The surface this nanobody covers is a stretch of proline-rich loops and neighboring strands, with several charged side chains among them, on a cupin type-2 domain-containing protein from Chloroflexota. Every structure and binding effect described here is computed, not measured.

Target sequence: METMVYPGWRELVTFSTEGPQPQGLLDAEGLKVVVAGLLPGQSIPPHPESLGIFHILEGKGWMTVAGERLAIEAGATVIVPGGVARGLEAQTQLAFMATRVAA

Starting nanobody: QVQLVESGGGLVQAGGSLRLSCAASGFTFSDFWSWWYRQAPGKEREWVAAIDPDGSSSWYADSVKGRFTISRDNAKNTVYLQMNSLKPEDTAVYYCNVAKMKDDIPVEWYWGQGTQVTVSA

In silico complex, binder last:
Amino acid sequence: METMVYPGWRELVTFSTEGPQPQGLLDAEGLKVVVAGLLPGQSIPPHPESLGIFHILEGKGWMTVAGERLAIEAGATVIVPGGVARGLEAQTQLAFMATRVAA
Amino acid sequence: QVQLVESGGGLVQAGGSLRLSCAASGFTFSDFWSWWYRQAPGKEREWVAAIDPDGSSSWYADSVKGRFTISRDNAKNTVYLQMNSLKPEDTAVYYCNVAKMKDDIPVEWYWGQGTQVTVSA
């Protein structure tokens, strides 16, 4: 894997009335990095996946983790174990980066 | 045209059971994750259950775990919610939601119109 430098997240993230539009930064075996944006009221429904590390870049909302609704805001880091269902709901315009690590 | 239609709601006494169905048409249902949500009067819509596209894994909100079971029949393009040991707190409009996921982000999704479930004491 070579060194990669991306522009700031504001140039990578798309906010769309059609829903979240993912932008992949890395897709390697066992490791994925994605940035995405949500308009107010948009969500990512709870679903299980590999271990996830979520950095909230802008905005406020909630993560649902194993059915528990956790308030989150810009600057927060949420680490979700693999196999645990998680989702994300935007209260305001919200941007995040998600890193997924396969077991 | 895409359709997602819930049915099976109704009035039931506490401790009783209901089975909700959500019939899909107009898209390749077997590519989609499926969820049930519910919304009680004056409350925010909340997640209830989810099932992956092939039906191999499912998961639940803590408030319904052990009482509710989500399942799907891809040959019939239908997702189900079996609700047992119902409580008055389960009273809500129940919504079916489906999404095609890419990199854990929904890129195509649909909502049903909802079906009312009322649980009397």

Residues are numbered sequentially along each chain, not by an antibody scheme. All substitutions are in the binder, and each candidate is compared with the parent, the best design so far.

Q: What follows from Asp104 to Ser and Ile105 to Leu, both in CDR3?

A: The ranking is essentially unchanged, so the parent stays. Ser104 gives up a salt bridge to target Arg100 but hydrogen-bonds to it and to Glu49, whose negative charge lay close to the aspartate. Leu105 keeps target Pro22 and Ile44 but loses Pro20. These trades may cancel.

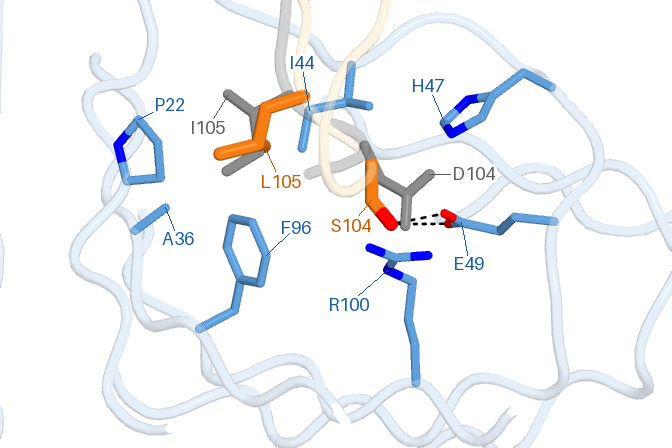
Asp104 to Ser and Ile105 to Leu near target Pro22, Ile44, Glu49 and Arg100, with old side chains gray, new ones orange and target residues blue. Here and below, any dashes link polar atoms that lie close in one sampled model; the description keeps to bonds found in a majority of the models.

Q: How does Phe32 to Tyr in CDR1 fare with Trp109 to Gln in CDR3?

A: This candidate ranks higher and becomes the parent. Neither residue at 32 holds a steady contact. Trp109 lay against target Glu18, Gly19 and Pro20, whereas Gln109 only grazes Ser43 and Pro45. Binder Asp104 gains a salt bridge to target Arg86, so the benefit may be indirect.

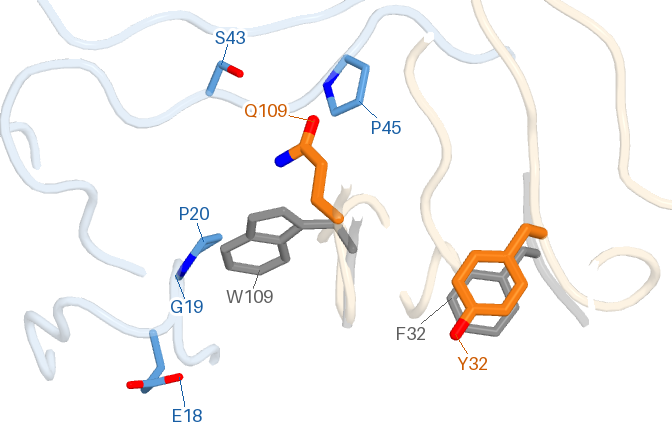
Trp109 to Gln and Phe32 to Tyr, with target Glu18, Gly19, Pro20, Ser43 and Pro45.

Q: What about Asp104 to Ala with Pro106 to Lys in CDR3?

A: The predicted loss is large, and the candidate cannot be placed reliably. Alanine cannot form Asp104's salt bridges to target Arg86 and Arg100. Lysine puts a long, charged chain where Pro106 rested on target Pro20, Ile44 and Pro45. Either could be responsible.

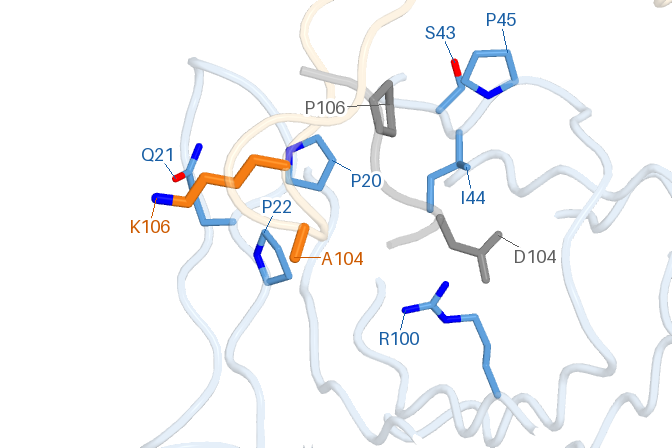
Asp104 to Ala and Pro106 to Lys, laid onto the parent's pose near target Pro20, Ile44, Pro45 and Arg100.

Q: How do Ile105 to Arg and Pro106 to Leu compare with the parent?

A: They rank far lower, with no trustworthy pose. The original CDR3 pair covered target Pro20, Pro22, Ile44 and Pro45. Arginine may be ill suited to that nonpolar surface, and leucine lacks the ring that constrains the loop's backbone.

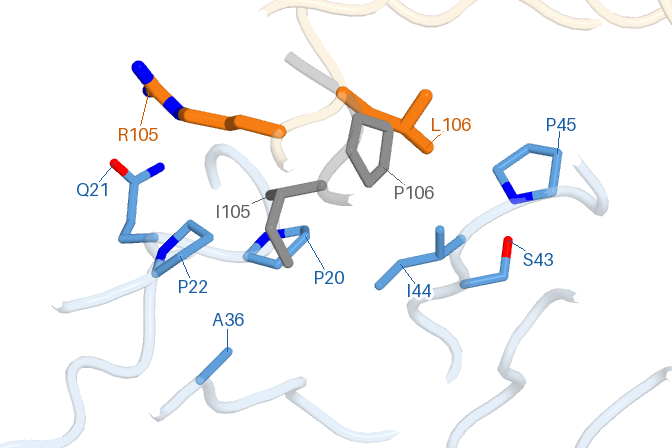
Ile105 to Arg and Pro106 to Leu beside target Pro20, Pro22, Ile44 and Pro45.

Q: What happens with Asp103 to Glu and Asp104 to Asn in CDR3?

A: The pair is computed to be unfavorable. Glu103 keeps the charge but loses the salt bridges to target Lys32 and Arg100, merely brushing Pro22 and Val34. Neutral Asn104 hydrogen-bonds to target Glu49 and Arg100 but cannot form salt bridges. Where a charge sits seems to matter as well as its sign.

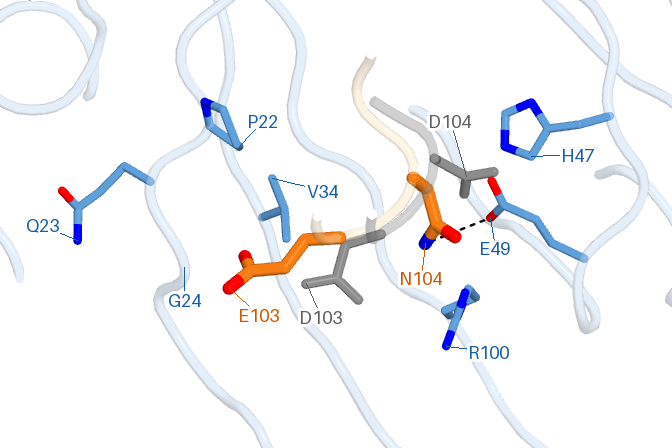
Asp103 to Glu and Asp104 to Asn near target Pro22, Val34, His47, Glu49 and Arg100.

Q: Where does Ala50 to Ser in CDR2, with Pro106 to Ile, leave the design?

A: It is predicted to bind much worse, and its placement is uncertain. Ala50 hardly reached target Pro46, while Pro106 sat against Pro20, Ile44 and Pro45. Suspicion falls on losing the proline, which another nonpolar residue may not replace.

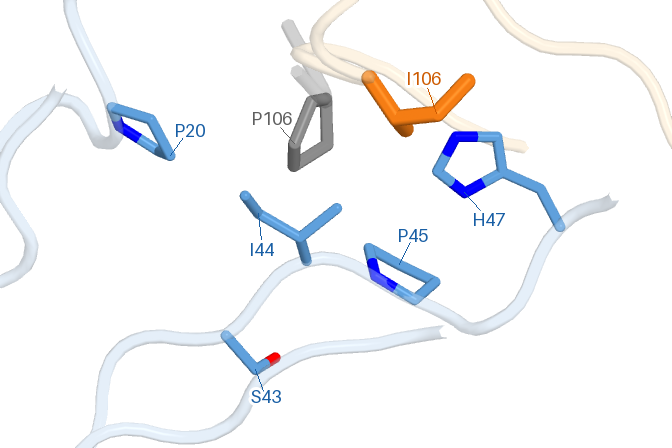
Pro106 to Ile beside target Pro20, Ile44 and Pro45.

Q: What is the effect of Trp33 to Asp in CDR1 with Lys102 to Ser in CDR3?

A: The candidate ranks lower. Trp33 leaned on target Pro48, but Asp33 finds no steady partner; Ser102 just skims target Pro22, where lysine had no lasting contact. The pose shifts, binder Trp35 loses its hydrogen bond to the target's Pro46 backbone, and binder Asp103 approaches like-charged target Asp27. Both plausibly add to the cost.

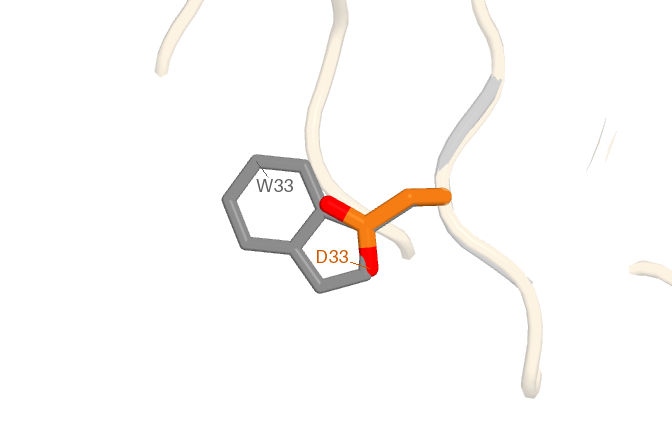
Trp33 to Asp, with the old binder laid onto the new pose and no target residue close enough to draw.

Q: What comes of Pro53 to Asp in CDR2 and Met101 to Tyr in CDR3?

A: A large predicted loss results, with no dependable pose. Pro53 had no steady contact but may shape its loop. Flexible Met101 rested against target His47, where a rigid aromatic ring might not fit.

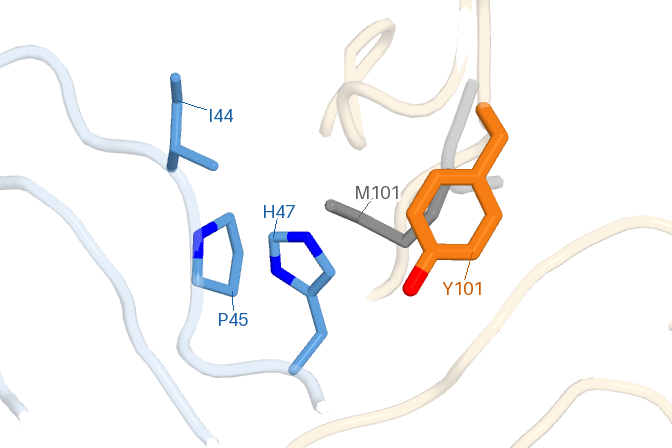
Met101 to Tyr near target Ile44, Pro45 and His47.

Q: How does the design respond to Asp103 to Trp and Ile105 to Gly?

A: It is predicted to bind worse. In a shifted pose, Trp103 lies against target Gly24, Leu26, Asp27 and Lys32, and Gly105 swaps side-chain packing for a backbone hydrogen bond with target Pro22. These apparently do not repay the lost salt bridges at 103 or binder Asp104's lost contacts with target His47 and Glu49.

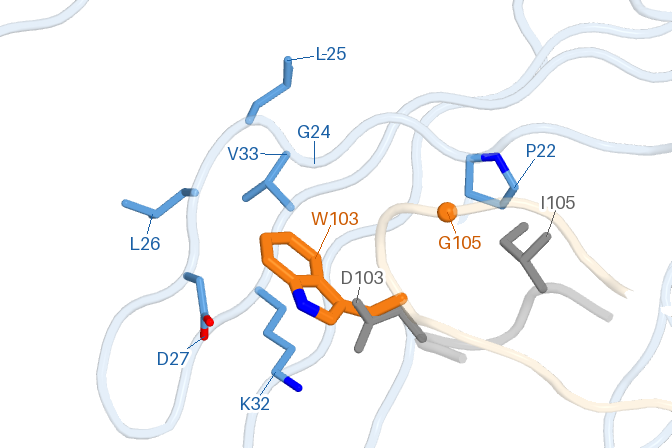
Asp103 to Trp and Ile105 to Gly near target Pro22, Gly24, Leu26, Asp27 and Lys32.

Q: What do Pro106 to Ser and Gln109 to Tyr do in CDR3?

A: Together they are computed to be unfavorable. Ser106 keeps target Ile44 and Pro45 and hydrogen-bonds to the Ser43 backbone, but loses Pro20; Tyr109 meets target Gly19. Binder Asp104 loses its salt bridge to target Arg100, perhaps because the loop is less well held without proline.

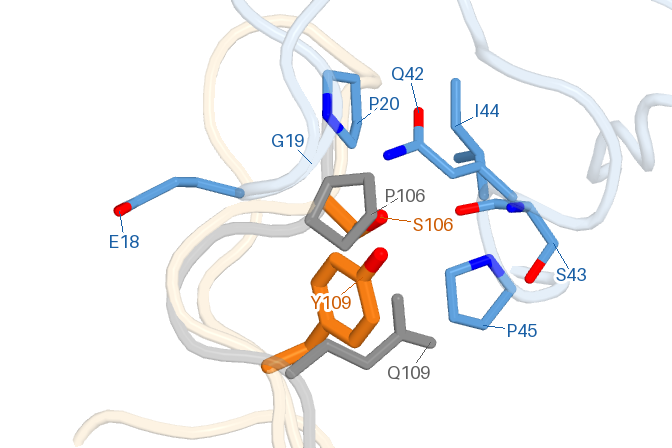
Pro106 to Ser and Gln109 to Tyr near target Gly19, Pro20, Ser43, Ile44 and Pro45.

Q: What about Ser58 to Thr in CDR2 with Val107 to Thr in CDR3?

A: This is a predicted gain, and both are carried forward. Neither position touches the target steadily, before or after. In the binder's framework, Glu44 gains contact with target Trp62, and Asp62 with target Gly67. The contacts do not reveal how the threonines bring this about.

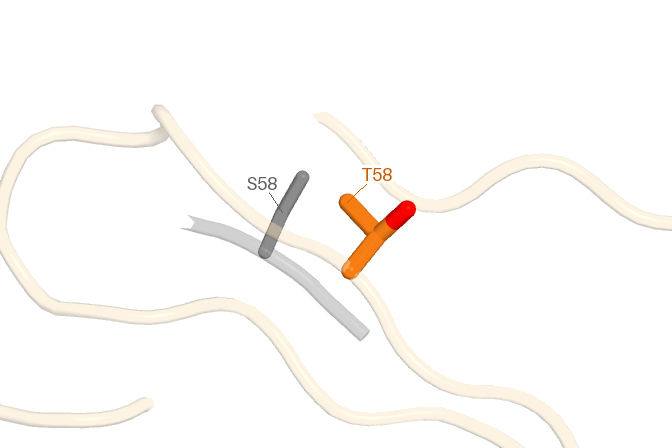
Ser58 to Thr, with no target residue close enough to draw.

Q: How does Trp35 to Met in CDR1 fare alongside Asp104 to Gln?

A: It ranks lower. Trp35 covered target Pro45 and hydrogen-bonded to the Pro46 backbone; methionine has no side-chain donor and touches His47 instead. Gln104 trades the salt bridges for a hydrogen bond from its backbone to target Arg100. The pose shifts and binder Tyr37 takes over Trp35's contacts, apparently without making up the loss.

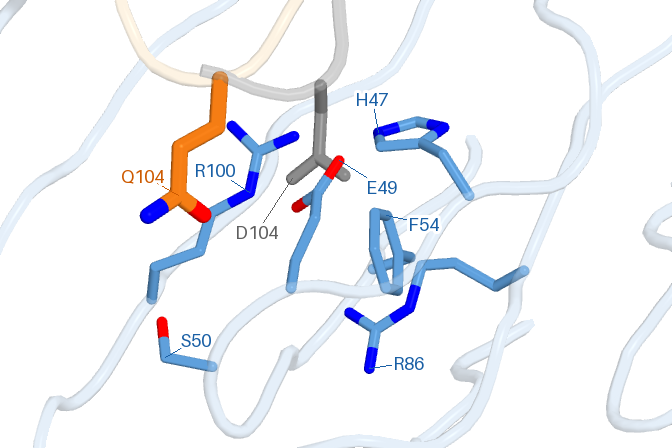
Asp104 to Gln near target His47, Glu49, Arg86 and Arg100.

Q: What follows from Trp33 to Val and Asp104 to Trp?

A: The candidate is predicted to bind better and becomes the parent. Trp104 forgoes the salt bridges and nestles among target Ile44, Phe54, Met63, Gly87, Leu88 and Phe96, also touching and hydrogen-bonding to Glu49 and the Arg86 backbone. Burying a large ring in this mostly nonpolar pocket probably outweighs the lost charge pairing. Val33 touches target His47 in place of Pro48, and binder Trp59 gains a hydrogen bond to the target's Pro46 backbone, so the credit may be shared.

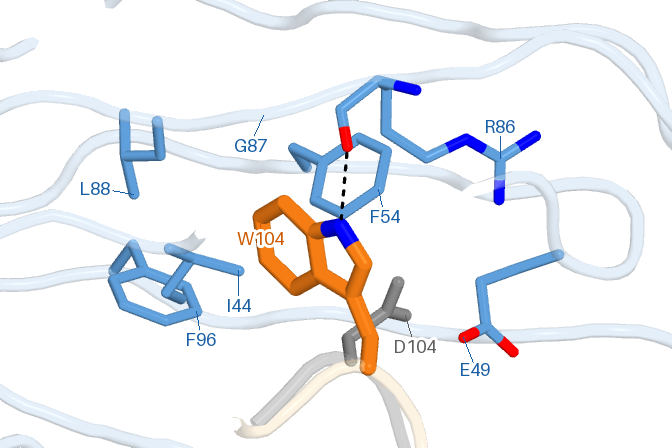
Asp104 to Trp among target Ile44, Glu49, Phe54, Arg86, Leu88 and Phe96.

Q: What happens with Asp52 to Asn in CDR2 and Trp104 to Asp?

A: The pair ranks far lower. Asn52 loses only a glancing contact with target His47. Asp104 recovers salt bridges to target Arg86 and Arg100 and still touches Phe54, but leaves most of the pocket empty, the likelier cause.

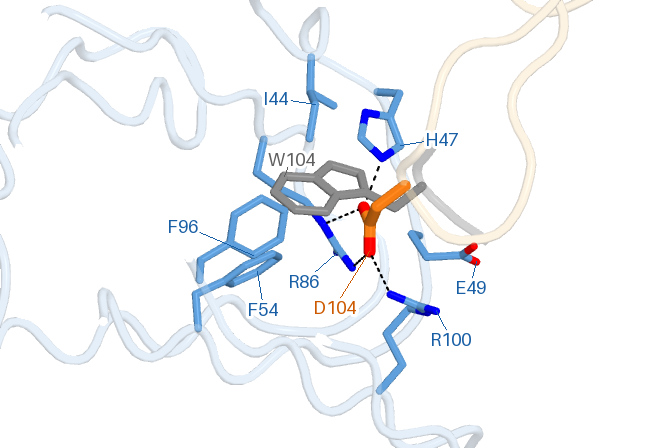
Trp104 to Asp near target His47, Phe54, Arg86, Phe96 and Arg100.

Q: And Lys102 to Ser with Trp104 to Asp?

A: The predicted loss is again large. Position 102 has no steady contact either way. The pose shifts, and Asp104 pairs with target Arg86 but sits near like-charged Glu49, seemingly a poor exchange for tryptophan's packing.

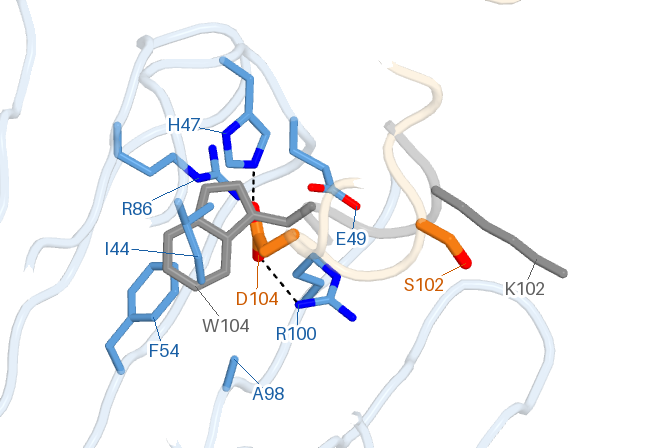
Trp104 to Asp and Lys102 to Ser, with target His47, Glu49, Phe54 and Arg86.

Q: What is the result of Val33 to Ala with Asp103 to Tyr?

A: They are computed to be strongly unfavorable, leaving no credible pose. Alanine offers target His47 less surface than valine, and tyrosine cannot form Asp103's salt bridges to target Lys32 and Arg100. Keeping Trp104 is not enough to rescue the candidate.

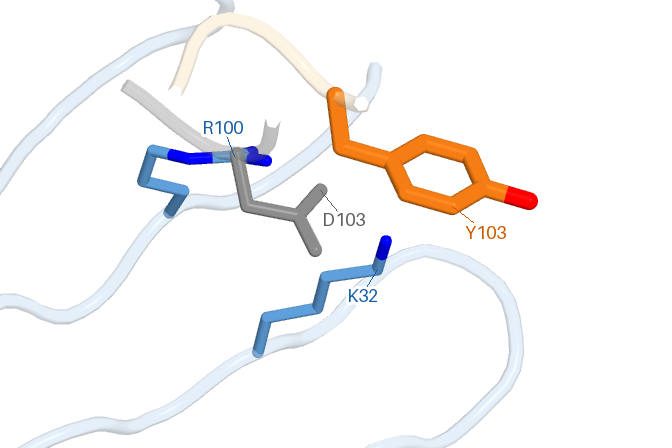
Asp103 to Tyr, laid onto the parent's pose beside target Lys32 and Arg100.

Q: How do Thr58 to Ser and Trp104 to Asp compare with the parent?

A: They are predicted to bind far worse. Position 58 stays clear of the target, while Asp104 again trades most of the pocket for salt bridges to target Arg86 and Arg100. Every candidate that removes Trp104 falls sharply, whatever the accompanying substitution, which strongly suggests that this residue matters.

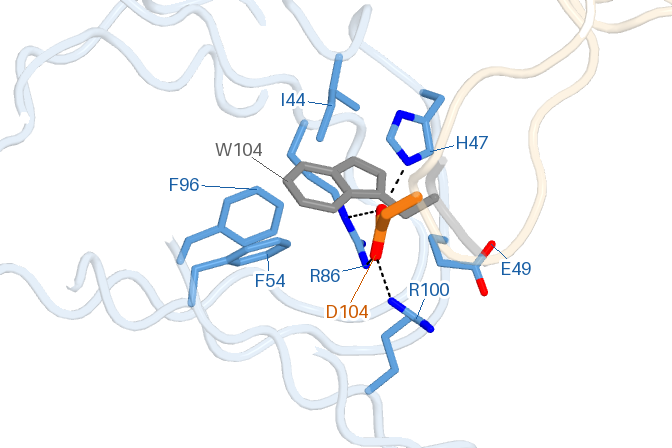
Trp104 to Asp near target Ile44, Phe54, Arg86, Phe96 and Arg100.

The best design overall carries Phe32 to Tyr, Trp33 to Val, Ser58 to Thr, Asp104 to Trp, Val107 to Thr and Trp109 to Gln. It ranks far higher than the start, and its predicted interface is moderately confident.

Final nanobody: QVQLVESGGGLVQAGGSLRLSCAASGFTFSDYVSWWYRQAPGKEREWVAAIDPDGSSTWYADSVKGRFTISRDNAKNTVYLQMNSLKPEDTAVYYCNVAKMKDWIPTEQYWGQGTQVTVSA

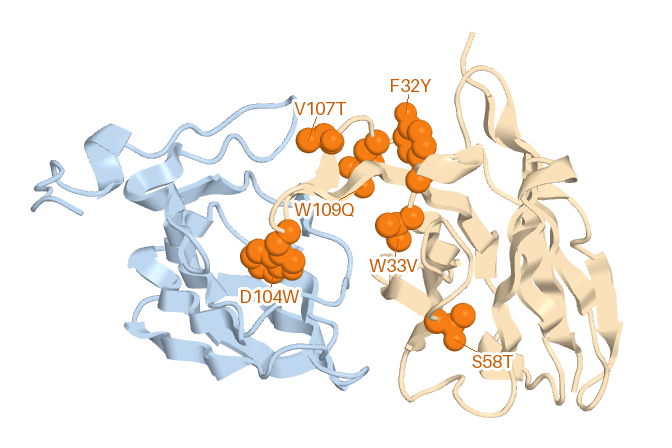
The final complex, with the target pale blue, the binder pale orange and side chains that differ from the start as orange spheres.

Substitutions came in pairs, so preferences at single positions are inferences. The predictions favor a CDR3 with tryptophan at 104, filling the target's pocket around Phe54, Leu88 and Phe96, and aspartate at 103, pairing with target Lys32 and Arg100. They also favor a nonpolar residue at 105 against target Pro20 and Pro22, and proline at 106 against Ile44 and Pro45.

Along the target's Pro45 to Pro48 loop, the favored design uses Trp35 and Trp59 for packing and hydrogen bonds to the backbone, with nonpolar Val33 and Met101 against His47. Its framework contributes Trp47 on target Pro46 and a salt bridge from Glu44 to target Arg69. The predictions argue against replacing Pro106, Trp35 or Met101, putting anything longer or bulkier at 103, introducing charge at 33 or 105, and giving up the pocket at 104 for salt bridges.